A methionine in a loop, next to a leucine, gave this site a distinctive hydrophobic patch beside its strands and helices. The target was an HMA domain-containing protein, possibly just one domain of it, and the binder was a 120-residue nanobody.

Target sequence: MKKTYKIEVDCASCALKMEDATKTVEGVKDACVNFMLQKMTVEFGDGQDDKKVMKAVLKACRKVEDDCEIEF

Starting nanobody: DVQLVESGGGLVQPGGSLRLSCAASGDIGFIPLMGWYRQAPGKQRELVATILSDGTTRYADSVKGRFTISRDNAKNTVYLQMNSLRPEDTAVYYCNAWVEYSADGIDAYWGQGTLVTVSS

The two are predicted to dock like this:
Amino acid sequence: MKKTYKIEVDCASCALKMEDATKTVEGVKDACVNFMLQKMTVEFGDGQDDKKVMKAVLKACRKVEDDCEIEF
Amino acid sequence: DVQLVESGGGLVQPGGSLRLSCAASGDIGFIPLMGWYRQAPGKQRELVATILSDGTTRYADSVKGRFTISRDNAKNTVYLQMNSLRPEDTAVYYCNAWVEYSADGIDAYWGQGTLVTVSS
Repeated sequence: MKKTYKIEVDCASCALKMEDATKTVEGVKDACVNFMLQKMTVEFGDGQDDKKVMKAVLKACRKVEDDCEIEF
Repeated sequence: DVQLVESGGGLVQPGGSLRLSCAASGDIGFIPLMGWYRQAPGKQRELVATILSDGTTRYADSVKGRFTISRDNAKNTVYLQMNSLRPEDTAVYYCNAWVEYSADGIDAYWGQGTLVTVSS
């Protein structure tokens, strides 16, 4: 299952760091974060609770940018 | 569903050139953004170049002046012309595309990767 979200990203290097951080979260198979589009695509592992996983993803992204917001 | 297939990788000597291609196929409405990323052994995946549907391009500083990204919107294909190749350009190169479906859907897709080795 793949879903795309609006994400606030301040720079292109930050987007890449958030992408890498998101891929480390349990339940995430793959991810892509794009600064120009302000979008994040997450591919979830089978049987994963996407809202629970996205809470962990937001936490990981906030380690990159403290004020990061994701609309999920 | 959408598939991205890269081609054009290989072994080349320093100073040489390669041209990568990536074709998108499947259920495609519109592709606002295509790009190339690369991942060297033991390193994180990094942006190489991106191109918007209107032809606007962006490059990583490390490849500016040596690499050229282009796209053929009619074929849903993106290209990377790589000139003056260096050993540090050795990596698996991944195609990336953001694809619009219906009125409110967009997702990102990755290709399988194509290996570029620059070695004397």

All structures and outcomes here were computed, not measured, so effects on binding are only a prediction model's plausible guesses. Numbering runs sequentially along each chain, without an antibody scheme, and every substitution was in the nanobody. Each candidate was built on and compared with the reference, the best design up to that point.

At the start, the nanobody's CDR3 lay along the target's strands, and its CDR2 touched the target's loop methionine, Met36. Its framework reached the helical residues Leu16 and Asp20 of the target.

## Candidate 1: positions 106 and 109

The CDR3 pair p.Ile106Arg and p.Tyr109Phe was less likely to bind, by the model. Ile106 had made a backbone hydrogen bond to the target's Thr4 and rested against its Lys39, while Tyr109 only grazed the target's Lys2. The candidate could not be placed reliably. Arginine beside a lysine might have caused repulsion, but the two substitutions were not separated.

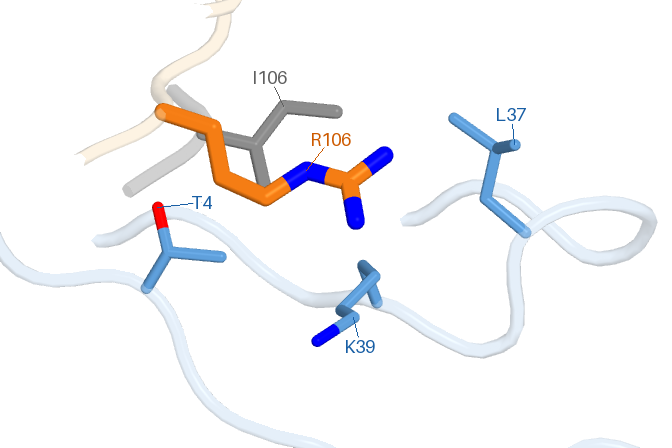
p.Ile106Arg laid onto the reference pose near the target's Thr4, Leu37 and Lys39, with the old side chain gray, the new one orange and target residues blue. Only one of the repeated predictions is pictured each time, with dashes for its possible hydrogen bonds; only those that persist from model to model count as bonds in the text.

## Candidate 2: position 54

With p.Asp54Gly in CDR2, predicted binding became less likely and the pose uncertain. Asp54 had no steady contact with the target, so the contacts did not explain the loss. Glycine may have loosened the loop.

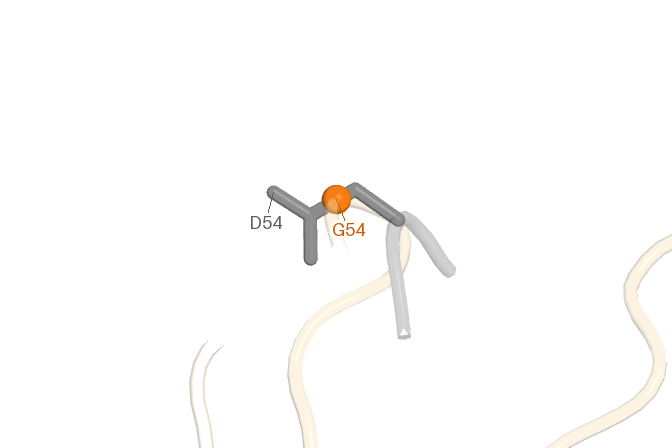
p.Asp54Gly, with no target residue close enough to draw.

## Candidate 3: positions 106 and 107

Combining p.Ile106Leu and p.Asp107Glu left the modelled chance of binding about the same. Leu106 kept the backbone bond to the target's Thr4 but stopped packing on Lys39. Asp107 had packed on the target's Lys2 and hydrogen-bonded to Thr4, whereas the longer Glu107 only brushed them and Thr41.

Elsewhere, the nanobody's Tyr109 settled against the target's Lys2, and its Gln44 and Trp110 gained hydrogen bonds to the target's Asp20 and the backbone of Ala31, respectively. Gains and losses may have cancelled, and the reference stayed.

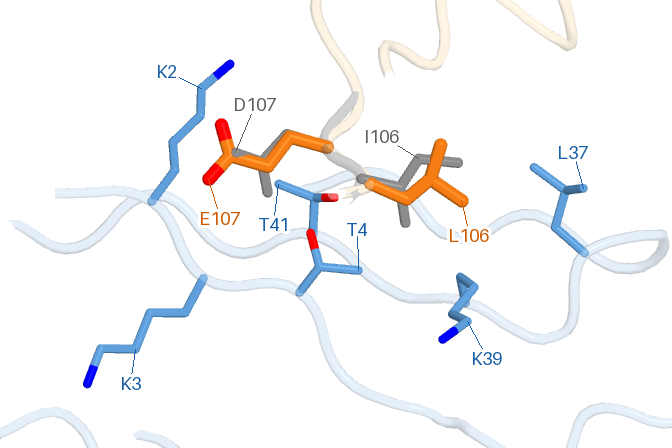
p.Ile106Leu and p.Asp107Glu with the target's Lys2, Lys3, Thr4, Leu37, Lys39 and Thr41.

## Candidate 4: position 106

The model found p.Ile106Tyr about as likely to bind as the reference, and it was not kept. Tyrosine preserved both the backbone bond to the target's Thr4 and the packing on Lys39, so a ring evidently fitted here.

The nanobody's Leu33 gained contact with the target's Asn34 and Met36, and its Leu47 with Ala12. In exchange, its Gln44 left the target's Asp20, its Arg45 lost a salt bridge to Asp30, and its Trp98 lost touch with Met40.

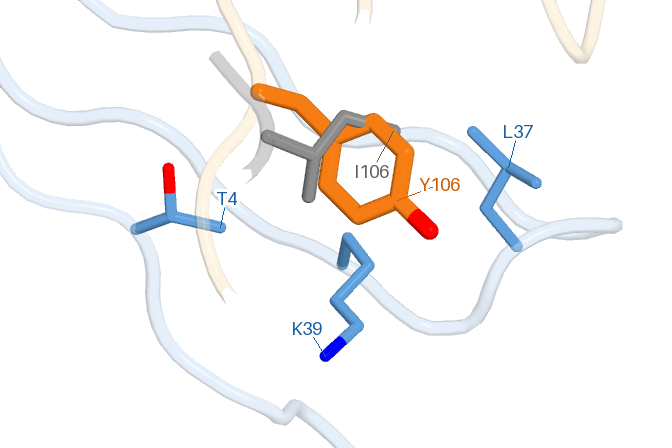
p.Ile106Tyr near the target's Thr4, Leu37 and Lys39.

## Candidate 5: positions 106 and 109

Pairing p.Ile106Arg with p.Tyr109Leu made binding less likely in the model. No dependable pose remained to show what became of the contacts with the target's Thr4, Lys39 and Lys2. Arginine was common to this candidate and the first, making it the likelier cause, though both had also changed Tyr109.

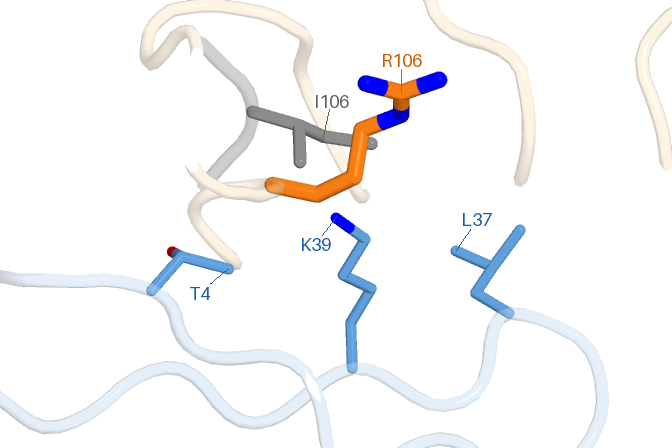
p.Ile106Arg laid onto the reference pose beside the target's Thr4, Leu37 and Lys39.

## Candidate 6: position 98

On its own, p.Trp98Gln lowered the predicted likelihood of binding. This CDR3 tryptophan had covered the target's Cys32, Asn34, Leu37, Lys39 and Met40, spanning strand and loop residues. With glutamine, the model found no convincing placement. A smaller, flexible, polar side chain probably could not replace the broad face of the indole ring.

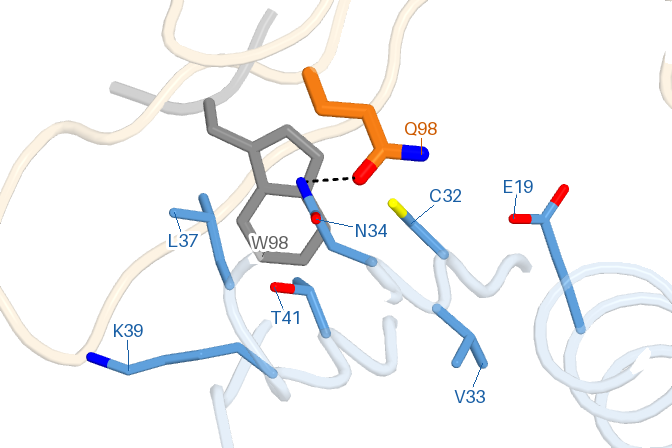
p.Trp98Gln among the target's Glu19, Cys32, Val33, Asn34, Leu37, Lys39 and Thr41.

## Candidate 7: positions 52 and 108

A candidate carrying p.Leu52Ser and p.Ala108Val was judged less likely to bind by the model, and its pose was unresolved. Leu52 in CDR2 had leaned on the target's Met36. Ala108 in CDR3 had packed on the target's Cys32 and Thr41, with backbone hydrogen bonds to Lys2 and Thr41. Serine could have uncovered the methionine, or valine could have crowded a close backbone approach.

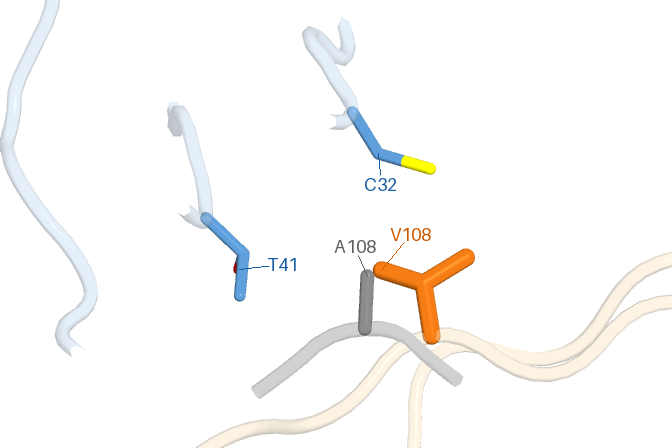
p.Ala108Val beside the target's Cys32 and Thr41.

## Candidate 8: positions 108 and 109

For p.Ala108Phe with p.Tyr109Leu, the computed prospect of binding fell. Again there was no trustworthy pose. Alanine had sat snugly against the target's Cys32 and Thr41, while Tyr109 had hardly met the target. Limited room at 108 would fit both the valine and phenylalanine results, although neither was tried alone.

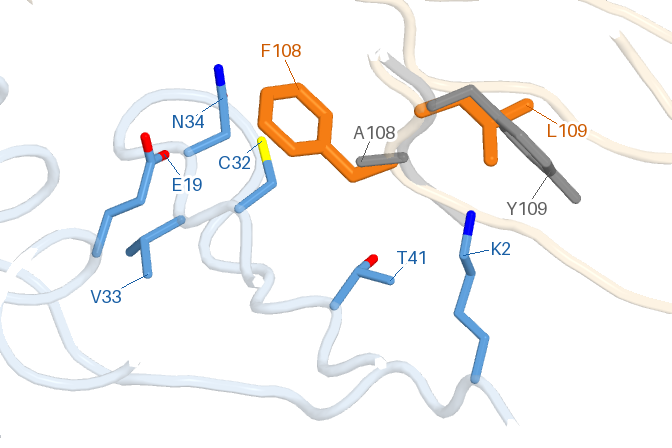
p.Ala108Phe and p.Tyr109Leu laid onto the reference pose, with the target's Lys2, Glu19, Cys32, Val33, Asn34 and Thr41.

## Candidate 9: position 105

Introducing p.Gly105Phe in CDR3 made the nanobody more likely to bind, by the model, and this became the reference. Glycine had made no steady contact, whereas phenylalanine packed on the target's Lys2. The hydrocarbon stem of a lysine can support an aromatic ring, which plausibly accounted for the gain.

The nanobody's Leu33 and Arg58 also reached the target's Met36, and its Leu47 reached Ala12. Contacts with the target's Asp20, Asp30 and Met40 dropped away, much as they had in candidate 4.

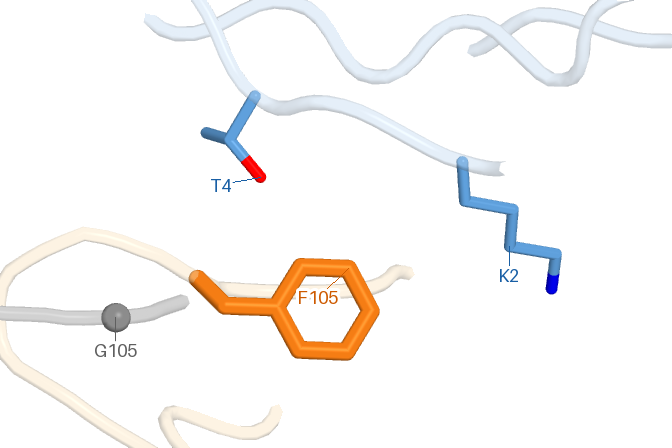
p.Gly105Phe near the target's Lys2 and Thr4.

## Candidate 10: position 106

Made next to Phe105, p.Ile106Tyr raised the predicted likelihood of binding and was carried forward. Both old and new residues packed on the target's Thr4 and Lys39 and made the backbone bond to Thr4, so the contacts alone did not explain the difference. The ring may have covered them better. Since this substitution had been neutral beside Gly105, its value seemed to depend on its neighbor.

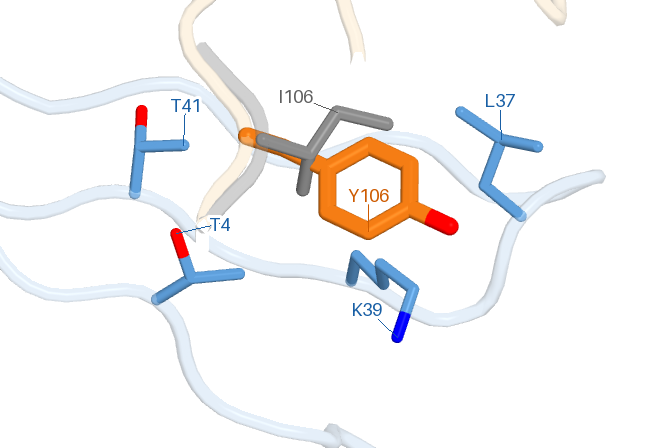
p.Ile106Tyr with the target's Thr4, Leu37, Lys39 and Thr41.

## Candidate 11: positions 98 and 105

Together, p.Trp98Ile and p.Phe105Asp were far less likely to bind, according to the model, which could not settle on a pose. Trp98 had by now spread onto the target's Val33 and Thr41 as well as its original patch, and Phe105 had covered the target's Lys2. Isoleucine's hydrophobicity and aspartate's possible attraction to lysine apparently could not make up for losing both aromatic side chains.

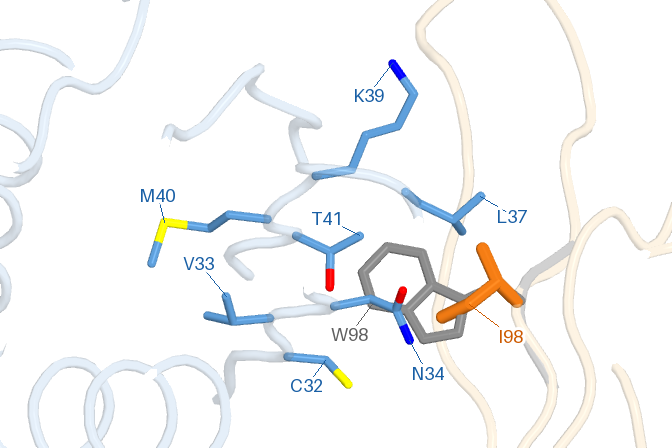
p.Trp98Ile laid onto the reference pose among the target's Cys32, Val33, Asn34, Leu37, Lys39, Met40 and Thr41.

## Candidate 12: position 106

After p.Tyr106Ser, the modelled chance of binding dropped sharply. Serine kept the backbone bond to the target's Thr4 and even added a hydrogen bond to Lys39, but it no longer packed on either. An exposed hydrogen bond competes with water, and this one was probably a poor trade for the ring's coverage.

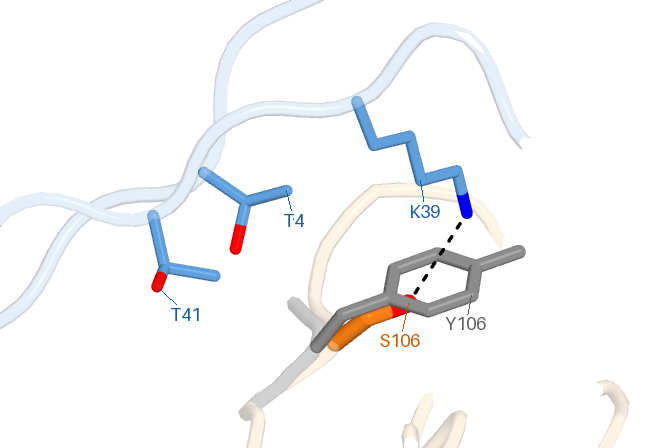
p.Tyr106Ser near the target's Thr4, Lys39 and Thr41.

## Candidate 13: positions 32 and 58

With p.Pro32Ala in CDR1 and p.Arg58Asn in CDR2, the model rated binding more likely, and both entered the reference. Alanine, like proline, only skimmed the target's Leu37. Asn58 kept arginine's contact with the target's Met36 but gave up Phe35. No new contact explained the gain. Relaxing CDR1 or removing a charge beside a hydrophobic loop could have helped.

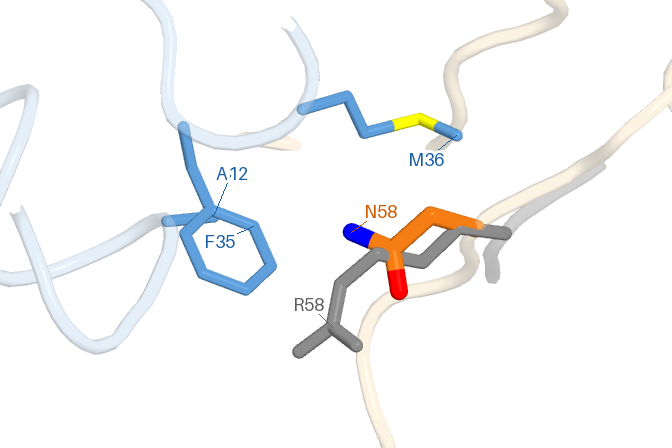
p.Arg58Asn with the target's Ala12, Phe35 and Met36.

## Candidate 14: positions 32 and 106

The reversions p.Ala32Pro and p.Tyr106Ile gave a candidate predicted to be much less likely to bind. Proline still made only glancing contact with the target's Leu37, and isoleucine retained tyrosine's contacts with Thr4 and Lys39. The nanobody's Trp98 did lose the target's Met40, a small change for so large a drop.

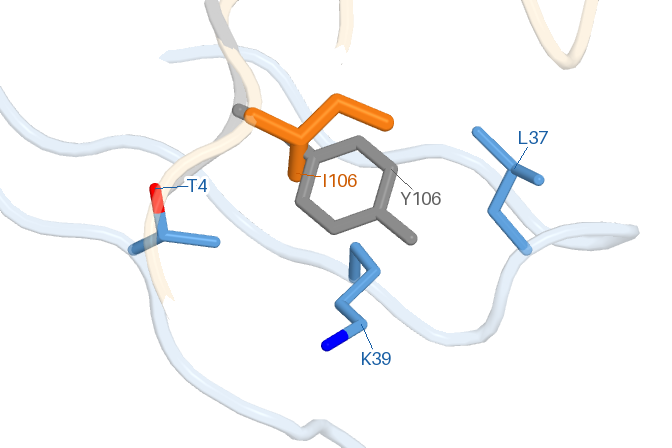
p.Tyr106Ile beside the target's Thr4, Leu37 and Lys39.

## Candidate 15: position 52

The substitution p.Leu52Ile made no real difference to how likely binding was in the model. Both isomers packed on the target's Met36, suggesting that this flexible side chain accepted either hydrophobic shape. The reference kept leucine.

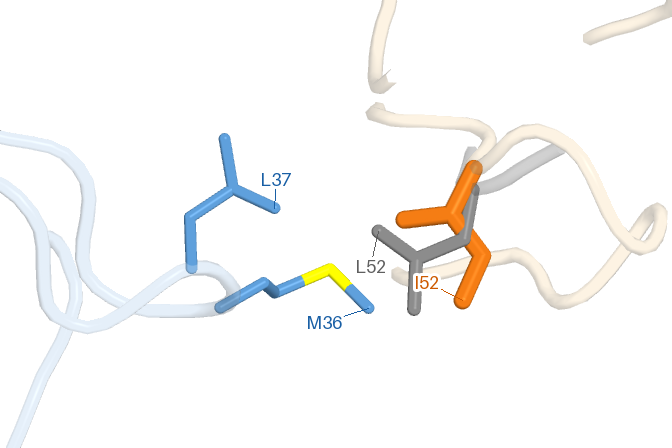
p.Leu52Ile near the target's Met36 and Leu37.

## Candidate 16: positions 98 and 105

With p.Trp98Asn and p.Phe105Ser, binding looked far less likely to the model, and no reliable pose emerged. Small polar groups replaced the rings that had covered the target's Lys2 and its patch around Cys32, Leu37 and Lys39. Lost packing was the probable cause, though each substitution's share was unknown.

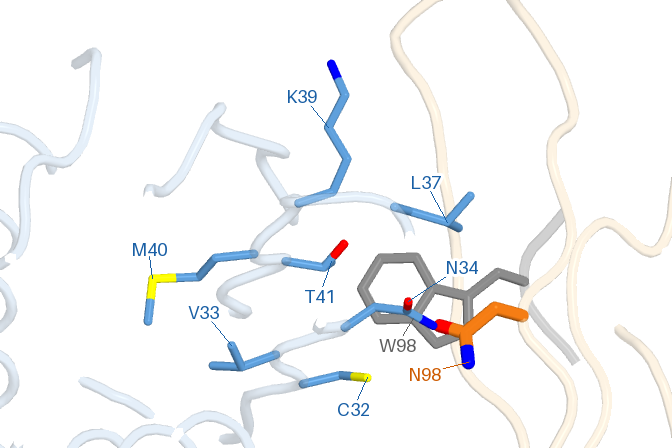
p.Trp98Asn among the target's Cys32, Val33, Asn34, Leu37, Lys39, Met40 and Thr41.

## Candidate 17: position 106

Taken alone, p.Tyr106Ile left the nanobody less likely to bind, by the model. Contacts with the target's Thr4 and Lys39 persisted, but the nanobody's Trp98 again lost the target's Met40, so tyrosine may have helped seat CDR3. The drop was smaller than in candidate 14, which suggested that alanine at the nanobody's position 32 also contributed.

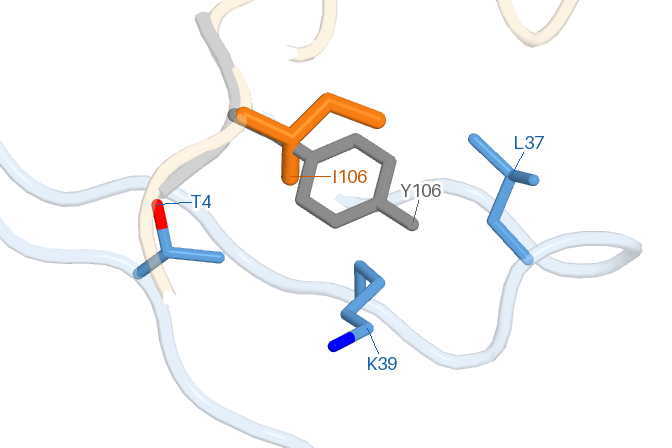
p.Tyr106Ile with the target's Thr4, Leu37 and Lys39.

## Candidate 18: position 106

With p.Tyr106Arg, the predicted likelihood of binding fell steeply. Tyrosine's packing on the target's Thr4 and Lys39 gave way to an uncertain pose. This time arginine was the only substitution, supporting the idea that a positive charge was poorly suited to a spot beside that lysine.

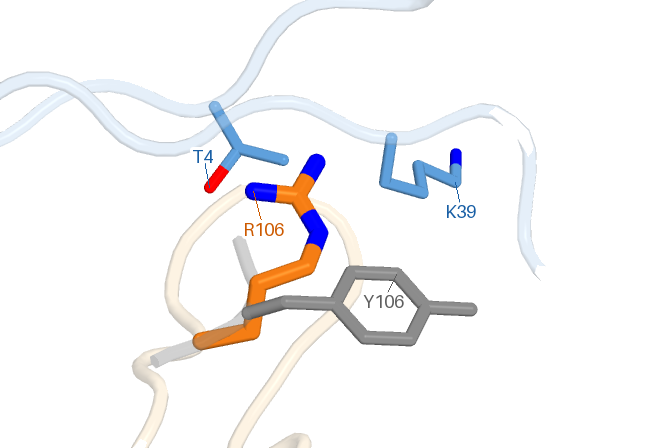
p.Tyr106Arg laid onto the reference pose near the target's Thr4 and Lys39.

## Candidate 19: positions 28 and 100

The combination of p.Ile28Val in CDR1 and p.Glu100Gln in CDR3 was more likely to bind, by the model, and became the reference. Neither position touched the target steadily before or after, so the contacts offered no explanation. Loop shape or overall charge might have mattered, but neither substitution could be credited alone.

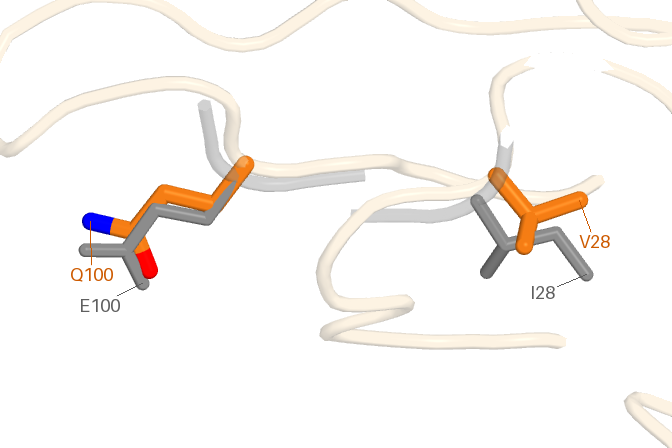
p.Ile28Val and p.Glu100Gln, with no target residue close enough to draw.

## The resulting design

Candidate 19 was the best overall, with a confidently modelled interface and a far higher predicted likelihood of binding than the start. It carried p.Ile28Val, p.Pro32Ala, p.Arg58Asn, p.Glu100Gln, p.Gly105Phe and p.Ile106Tyr.

Final nanobody: DVQLVESGGGLVQPGGSLRLSCAASGDVGFIALMGWYRQAPGKQRELVATILSDGTTNYADSVKGRFTISRDNAKNTVYLQMNSLRPEDTAVYYCNAWVQYSADFYDAYWGQGTLVTVSS

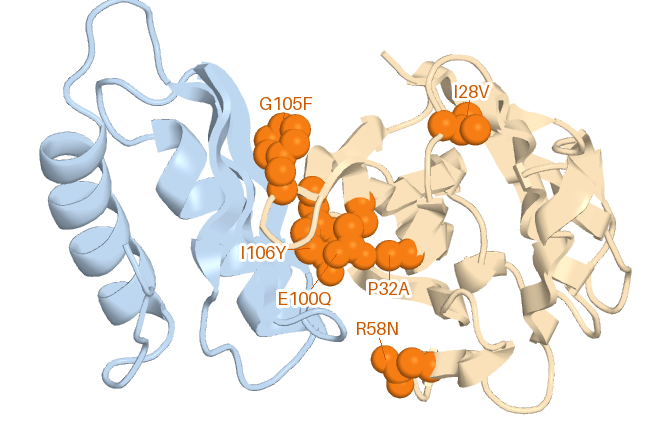
The whole final complex, with the target pale blue, the nanobody pale orange and the side chains that differ from the start as orange spheres.

The predictions favored aromatic CDR3 side chains over the target's strands. Trp98 covered the patch from Cys32 to Thr41, Phe105 lay on Lys2, and Tyr106 packed on Thr4 and Lys39 while its backbone bonded to Thr4. Alongside them, the nanobody's Asp107 formed a salt bridge with the target's Lys2, and its small Ala108 and framework Trp110 met the target's Cys32.

The target's Met36 accepted leucine or isoleucine at nanobody position 52, with the nanobody's Leu33 and Asn58 also against it. Framework residues Tyr37 and Leu47 covered the target's helical Leu16 and Ala12. Alanine appeared preferable to proline at nanobody position 32.

The model's results argued against replacing Trp98, putting arginine or serine at 106, or using glycine at 54. Less certainly, because they came in pairs, they also discouraged bulk at 108 and small polar residues at 52 or 105. Even beside the target's lysines, the predictions favored broad packing over the polar replacements tried.